Scientist: The target is a flavodoxin domain-containing protein from Frateuria.

Target sequence: MGWISRIGPSVAAGSAALVPSWLRALAPPPAARSEAEPALLLAYATQTGVAEYHARDTAARLQRMGVAVRLVEFDVLSIELLASVPRMLLVVSTTYDGEAPDTADAFCDTCMHEPAPLEGLRYGLLSLGDSCYRQFCAFGRRLHAWLQASGAQASFAPVEVDDEDAAAIQEWHRQVSAWIGSLAGGVTRGNG

Starting minibinder: DAFLDRLRFIIGEALRLANAGISGVEWIVPGGIEAKIFRVGEDVRVDVYRDDRRVVVITLTRDENGRFVVDSAEELPESQQQ

Folding the sequences together gives this model.
């Protein structure tokens, strides 16, 4: 009975140290002094959970590197969100018949029929597949082509993984780590 | 305090996302801090975790102008009380 009353708008007195004074006044948060590093958007599209596992593993590795990650499932994406970020990572699978995972259907149906204005976006792409099927990594390849047509730039060649090949997954982590280190140093490399 | 700085960041970002019509986002930030931002009816809720324990619950609601504002914030106790 009584514990339900603790969820209302009241703030428990014992929690004062965890809630900043500006929040208690319900004032707008003060401008961040040096939170200049934008959170990295990481989106995944999964049919069986394997792409989600790798996305979460990638996010955990980035967290240990000191990088904040904004993790989303693909069905949350919109052109507005993609246009609002300078960088993202994508982890997607392809179904055996070459289609996108179900959670990517809305994005494919509403956004990918024509290029979008994504010239400011740089991305990394991990594409999961199985070369026993004719349509190896077809969704990842289609997504890459659409991003390129939209003016976005891959920061490294998309990594295609054949049946959970460990070497390809290690290459993904190497490329992500190298890219994030490049951003921390502010280095722009002009390679083809 | 590192946690309070991260909480400020999370709240600021949650307000921006909510006012942009975006929810269903997880933040995984340094220091063992995670936040989940999701819709509850017409409101937006932010659950903040520290070391896999939910420690703060924030509710964002629309004001009379339709903008999301912080409605409440509650610190959840550790499970070792009493």

Colleague: All the structures and binding effects here are computed predictions, not measurements.

Scientist: The first variant combines I11M, G24F and V25L. The binder's helical Ile11 rests on the target's Leu23. In its first strand, Gly24 grazes the target's Val72 and Val76, and Val25 meets Arg70 and Val72. Is this affinity-enhancing, affinity-reducing or neutral?

Colleague: Affinity-reducing, by prediction, with no reliable pose. Larger side chains may crowd the strand, though no single mutation can be blamed.

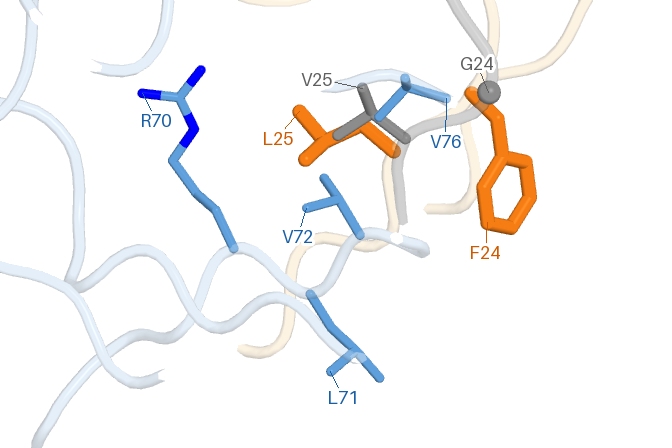
V25L and G24F near the target's Arg70, Val72 and Val76, with old side chains gray, new ones orange and target residues blue. Each close-up shows one of several predicted models, with close polar atoms joined by dashes; some don't hold up in repeat predictions, and the text doesn't count them.

Scientist: Next come G12F, I22M and W27D. Helical Gly12 brushes the target's Pro29, loop residue Ile22 brushes its Val76, and Trp27, in the first strand, lies against its Ala39 and Arg70. Will the binder engage more strongly?

Colleague: No, far less strongly in the prediction, and its placement is uncertain. Aspartate might seem suited to arginine, but it gives up a broad nonpolar surface, which could contribute.

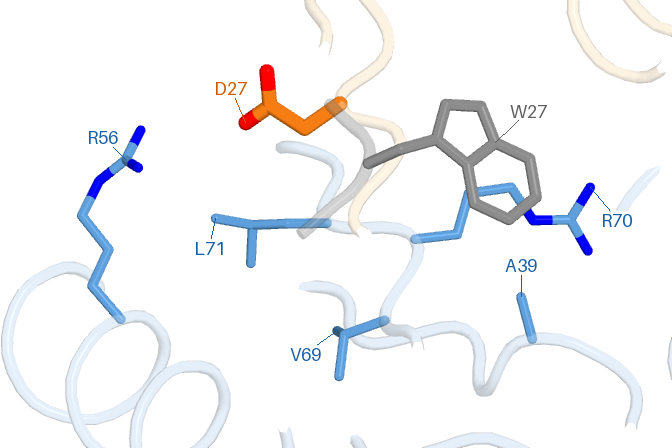
W27D overlaid on the earlier pose, near the target's Ala39 and Arg70.

Scientist: Is I22F with I33T a favourable change? Ile22 skims the target's Val76, and Ile33, in the second strand, skims its Gln63.

Colleague: No, it is predicted to be very unfavourable, without a dependable pose. Such light contacts don't explain the loss; the binder's own fold may suffer.

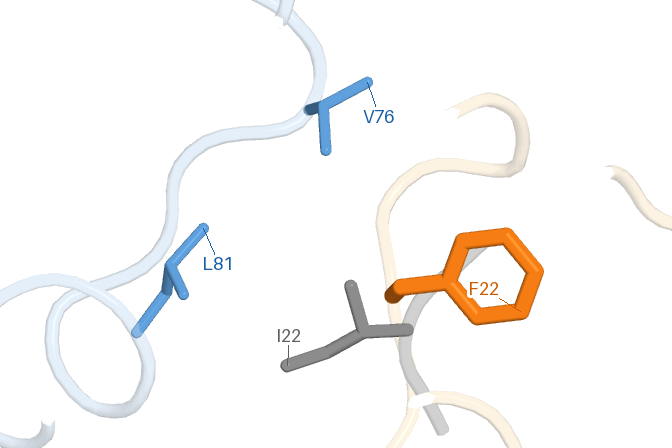
I22F overlaid on the earlier pose, near the target's Val76 and Leu81.

Scientist: Take R8L, I11W and E26F. Helical Arg8 leans on the target's Trp22 and Pro30, and Ile11 on its Leu23. Glu26, in the first strand, forms a salt bridge with the target's Arg56 and contacts its Leu71, including through backbone hydrogen bonding. Is this worse than the best design so far?

Colleague: Yes, predicted binding is much worse, and no clear arrangement emerges. Phenylalanine cannot make the salt bridge, a plausible cost alongside the helix mutations.

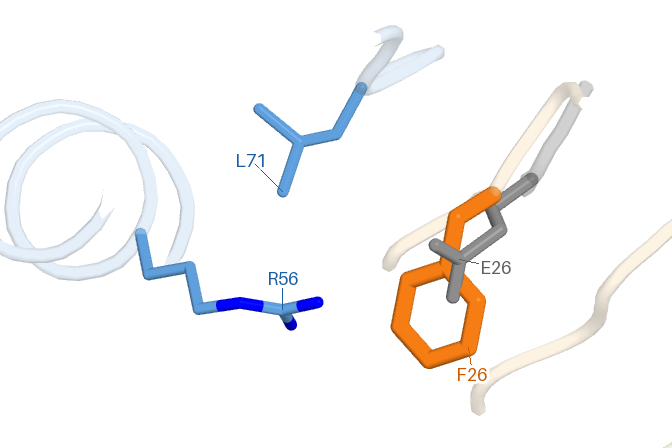
E26F beside the target's Arg56 and Leu71.

Scientist: Do L4Y and P30S improve binding? Helical Leu4 touches the target's Leu18 and Pro20, while Pro30 nestles against the target loop of Gly66, Val67 and Ala68.

Colleague: No, the model expects worse binding and cannot place the binder confidently. Serine may loosen a loop that proline stiffens, or tyrosine may fit poorly.

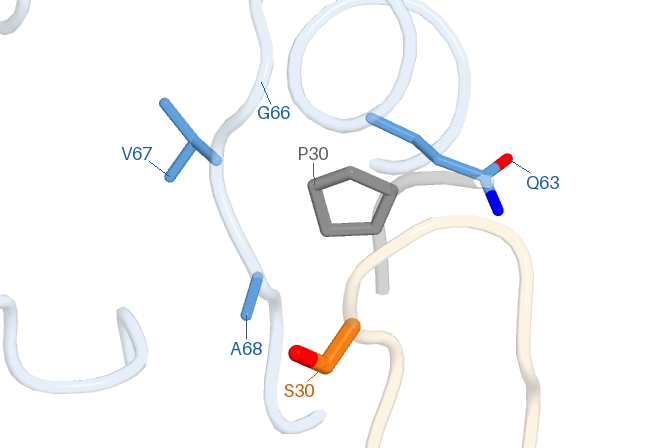
P30S overlaid on the earlier pose, near the target's Gly66, Val67 and Ala68.

Scientist: How would you classify R8W, E26M and E74Q? Arg8 meets the target's Trp22 and Pro30, Glu26 its Arg56 and Leu71, and Glu74, in the fifth strand, just reaches its Arg6.

Colleague: Strongly affinity-reducing, as predicted, with an unresolved pose. Again the charges at binder positions 8 and 26 go together, so either could matter.

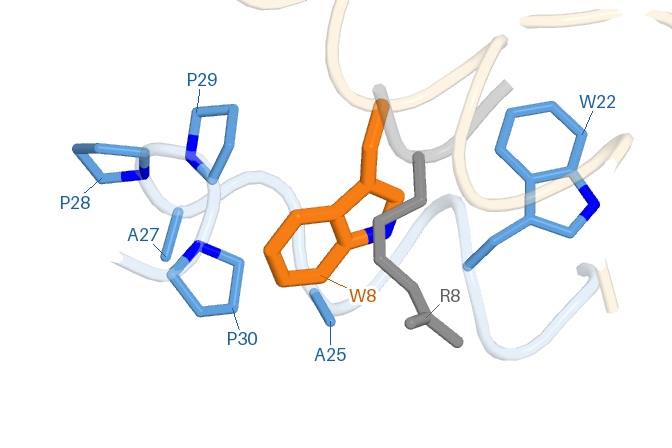
R8W near the target's Trp22, Ala25 and Pro30.

Scientist: Will F3A, F9L and I28V strengthen engagement? In the helix, Phe3 touches the target's Leu18 and Phe9 has no regular partner. Ile28, in the first strand, sits against the target's Gln63 and Leu71 and hydrogen-bonds backbone to backbone with its Val69.

Colleague: No, computed engagement is far weaker, with no trustworthy pose. Each side chain shrinks, possibly leaving gaps at the interface or within the binder.

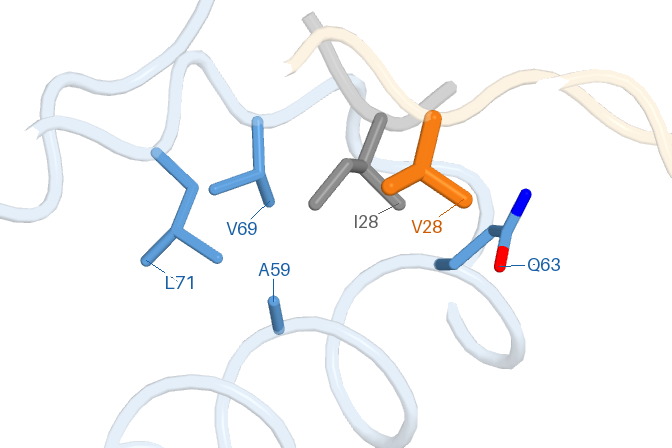
I28V near the target's Gln63, Val69 and Leu71.

Scientist: Are I28F and A73V favourable? Ile28 has those same partners, and Ala73, in the fifth strand, touches the target's Leu23.

Colleague: No, unfavourable in the model, and the docking is uncertain. Position 28 may need isoleucine's particular shape, though both the smaller and larger replacements come with other mutations.

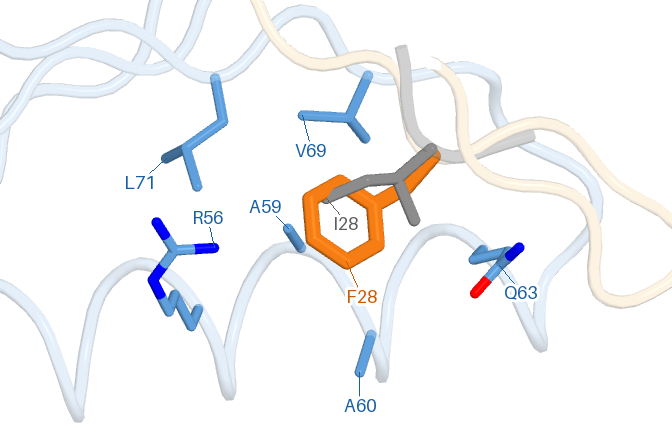
I28F among the target's Ala59, Gln63 and Leu71.

Scientist: Does E74V alone, replacing the glutamate that grazes the target's Arg6, make a worse binder?

Colleague: No, predicted binding is about the same, so we keep the starting design. The pose shifts, and Val74 brushes the target's Ala16 and Ala17. The binder's Leu4 and Leu7 gain the target's Trp22 while Arg8 loses it. The charge at 74 seems dispensable.

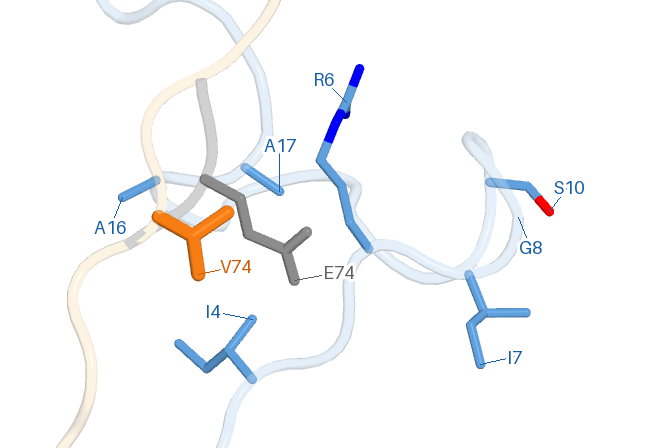
E74V near the target's Arg6, Ala16 and Ala17.

Scientist: Do E26F, W27T and I33T raise binding? Glu26 pairs with the target's Arg56 and Leu71, Trp27 covers its Ala39 and Arg70, and Ile33 skims its Gln63.

Colleague: No, predicted binding falls sharply, with no settled pose. Losing the salt bridge and nonpolar surface together may undermine the binder's first strand as an anchor.

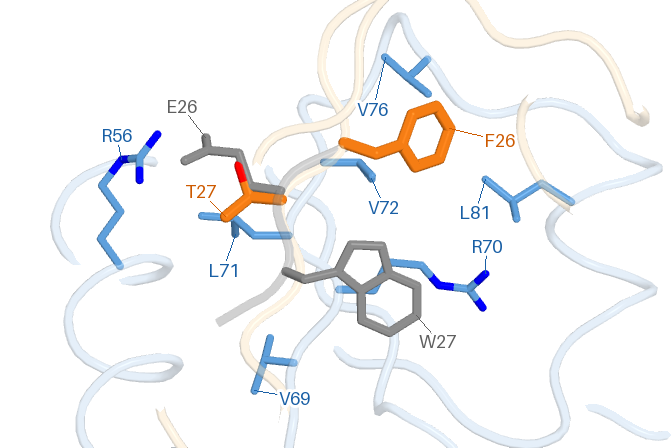
E26F and W27T overlaid on the earlier pose, near the target's Arg56, Arg70 and Leu71.

Scientist: Classify V29A with E74D. Val29, in the first strand, touches the target's Ala68 and hydrogen-bonds through its backbone to the target's Gln63. Glu74 grazes the target's Arg6.

Colleague: Affinity-enhancing, by prediction, so both carry forward. Ala29 keeps the hydrogen bond but leaves Ala68, and Asp74 brushes the target's Ser5. In the shifted pose, the binder's Leu7, Arg8 and Trp27 reach the target's Trp22, Leu26 and Ala68, respectively. The binder may seat better, though the mutations' shares are unclear.

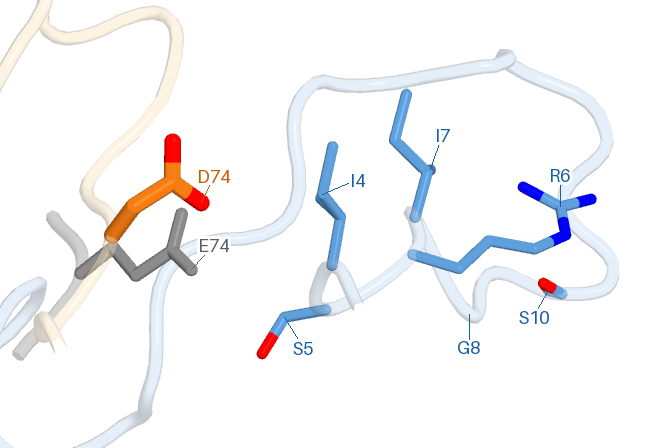
E74D near the target's Ser5 and Arg6.

Scientist: Will adding I11M, S23K and E26M strengthen engagement? Ile11 now touches the target's Leu23 and Leu26, loop residue Ser23 skims its Val76, and Glu26 still pairs with its Arg56 and Leu71.

Colleague: No, expected engagement is far weaker, and the pose is unreliable. Every variant replacing Glu26 has fared badly, suggesting its charge matters, but none changes it alone.

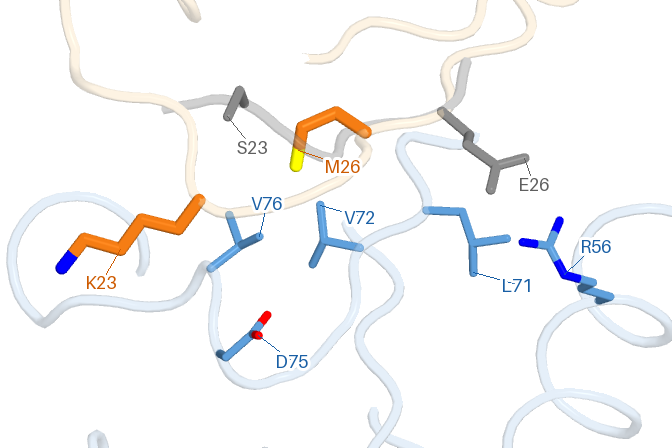
E26M and S23K overlaid on the earlier pose, near the target's Arg56, Leu71 and Val76.

Scientist: Is R16E favourable? The binder's helical Arg16 sits close to the target's Arg70.

Colleague: Yes, it is predicted to be favourable and joins the best design so far. The pose shifts, and Glu16 has no lasting target contact. The likely benefit is relief of repulsion between positive charges.

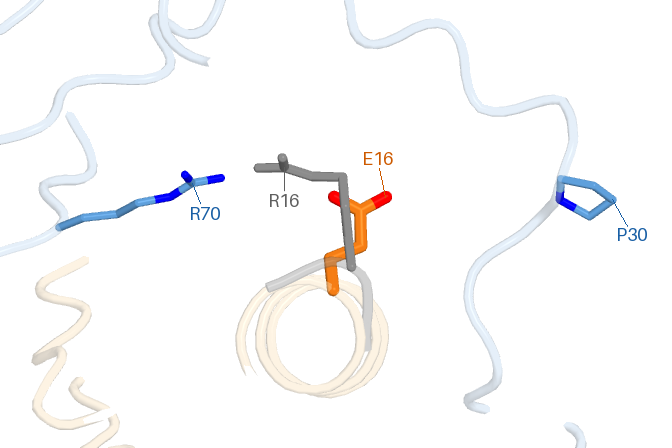
R16E near the target's Pro30 and Arg70.

Scientist: D74E restores glutamate where Asp74 now has no consistent target partner. Is that worse?

Colleague: No, computed binding is about the same, and Asp74 stays. Glu74 finds no partner either. This hints that V29A supplied the earlier gain, although the background has since changed.

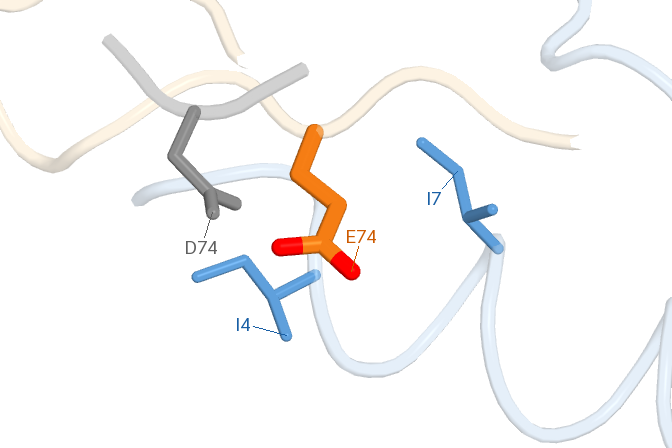
D74E near the target's Ile4 and Ile7.

Scientist: Do A20K, W27L and D52G improve binding? Helical Ala20 and loop residue Asp52 make no regular target contact, while Trp27 lies across the target's Ala68, Val69 and Arg70.

Colleague: Yes, predicted binding rises greatly, and all three are kept. Lys20 hydrogen-bonds to the target's Ser84, Leu27 retains Arg70, and Gly52 stays out of contact. As the pose shifts, the binder's Phe9 reaches the target's Ala39 and Ala68, and Glu16 forms a salt bridge with Arg70. Leucine may let the helix approach while staying nonpolar, unlike aspartate or threonine, but its contribution isn't isolated.

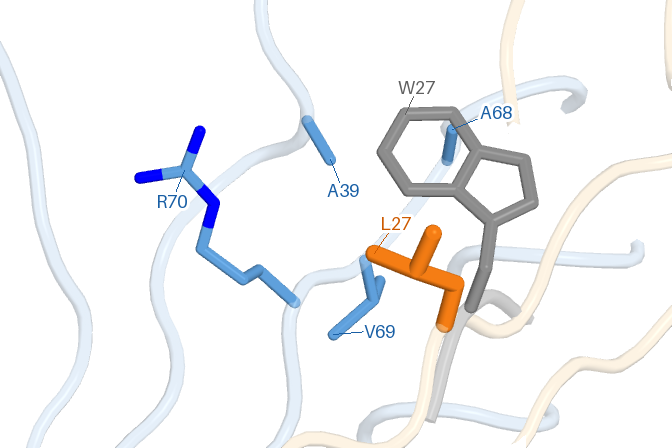
W27L near the target's Ala39, Ala68 and Arg70.

Scientist: How would you classify A29H with E75I? Ala29's backbone hydrogen-bonds to the target's Gln63, and Glu75, in the fifth strand, rests on its Trp22.

Colleague: Neutral in the prediction, so neither is kept. His29 preserves the hydrogen bond and touches the target's Ala68, while Ile75 grazes its Trp3, Ile4, Ser5 and Ile7. The pose shifts: the binder's Glu13 settles against Arg70, but Phe9's contacts and Glu16's salt bridge go. Gains and losses may cancel.

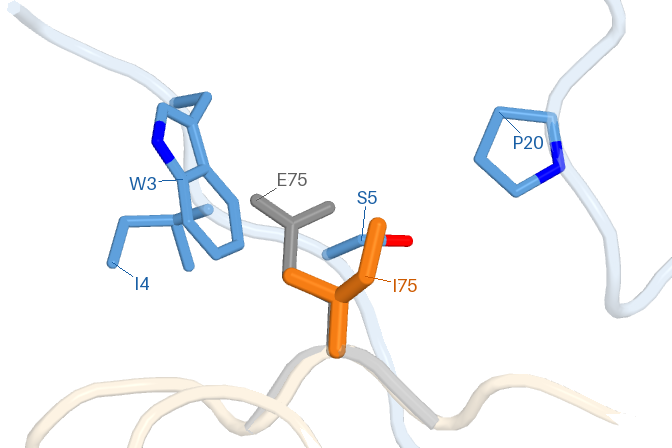
E75I near the target's Trp3, Ile4 and Ser5, with the old binder overlaid on the new pose.

Scientist: Which design is best overall?

Colleague: The one carrying R16E, A20K, W27L, V29A, D52G and E74D. It has a confidently modelled interface and is predicted to bind far better than the start.

Final sequence: DAFLDRLRFIIGEALELANKGISGVELIAPGGIEAKIFRVGEDVRVDVYRDGRRVVVITLTRDENGRFVVDSADELPESQQQ

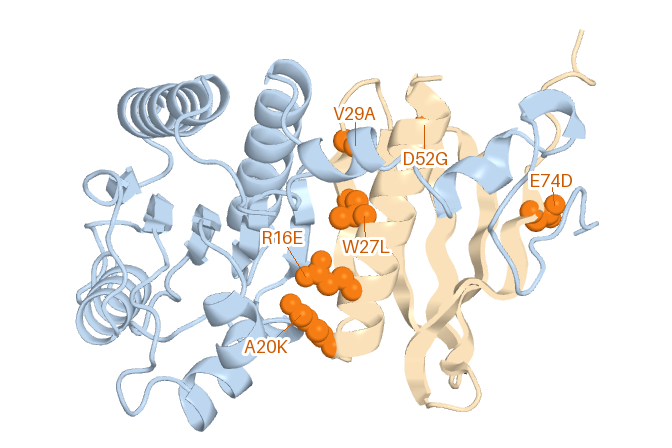
The final complex, with the target pale blue, the binder pale orange and side chains that differ from the start as orange spheres.

Scientist: What does this target want from a binder?

Colleague: The predictions favour a binder strand paired with the target's, through backbone hydrogen bonds from Glu26 to the target's Leu71 and Ile28 to its Val69. They favour an acid at 26 for the target's Arg56, medium-sized nonpolar side chains at 25, 27 and 28, and proline at 30 against the target's loop. Position 29 bonds through its backbone, and alanine suffices.

On the binder's helix, Glu13 and Glu16 complement the target's Arg70, Lys20 offers a hydrogen bond to its Ser84, and Phe9 covers its Ala39 and Ala68. The nonpolar Leu4, Ile11, Val70 and Ala73 of the binder cover the target's Trp22 and Leu26. Position 74 appears tolerant.

The clearest thing to avoid is positive charge at 16, beside the target's Arg70. The predictions also discourage removing the acid at 26, putting small polar residues at 27, or changing Ile22 or Ile28, though those warnings all rest on combined mutations.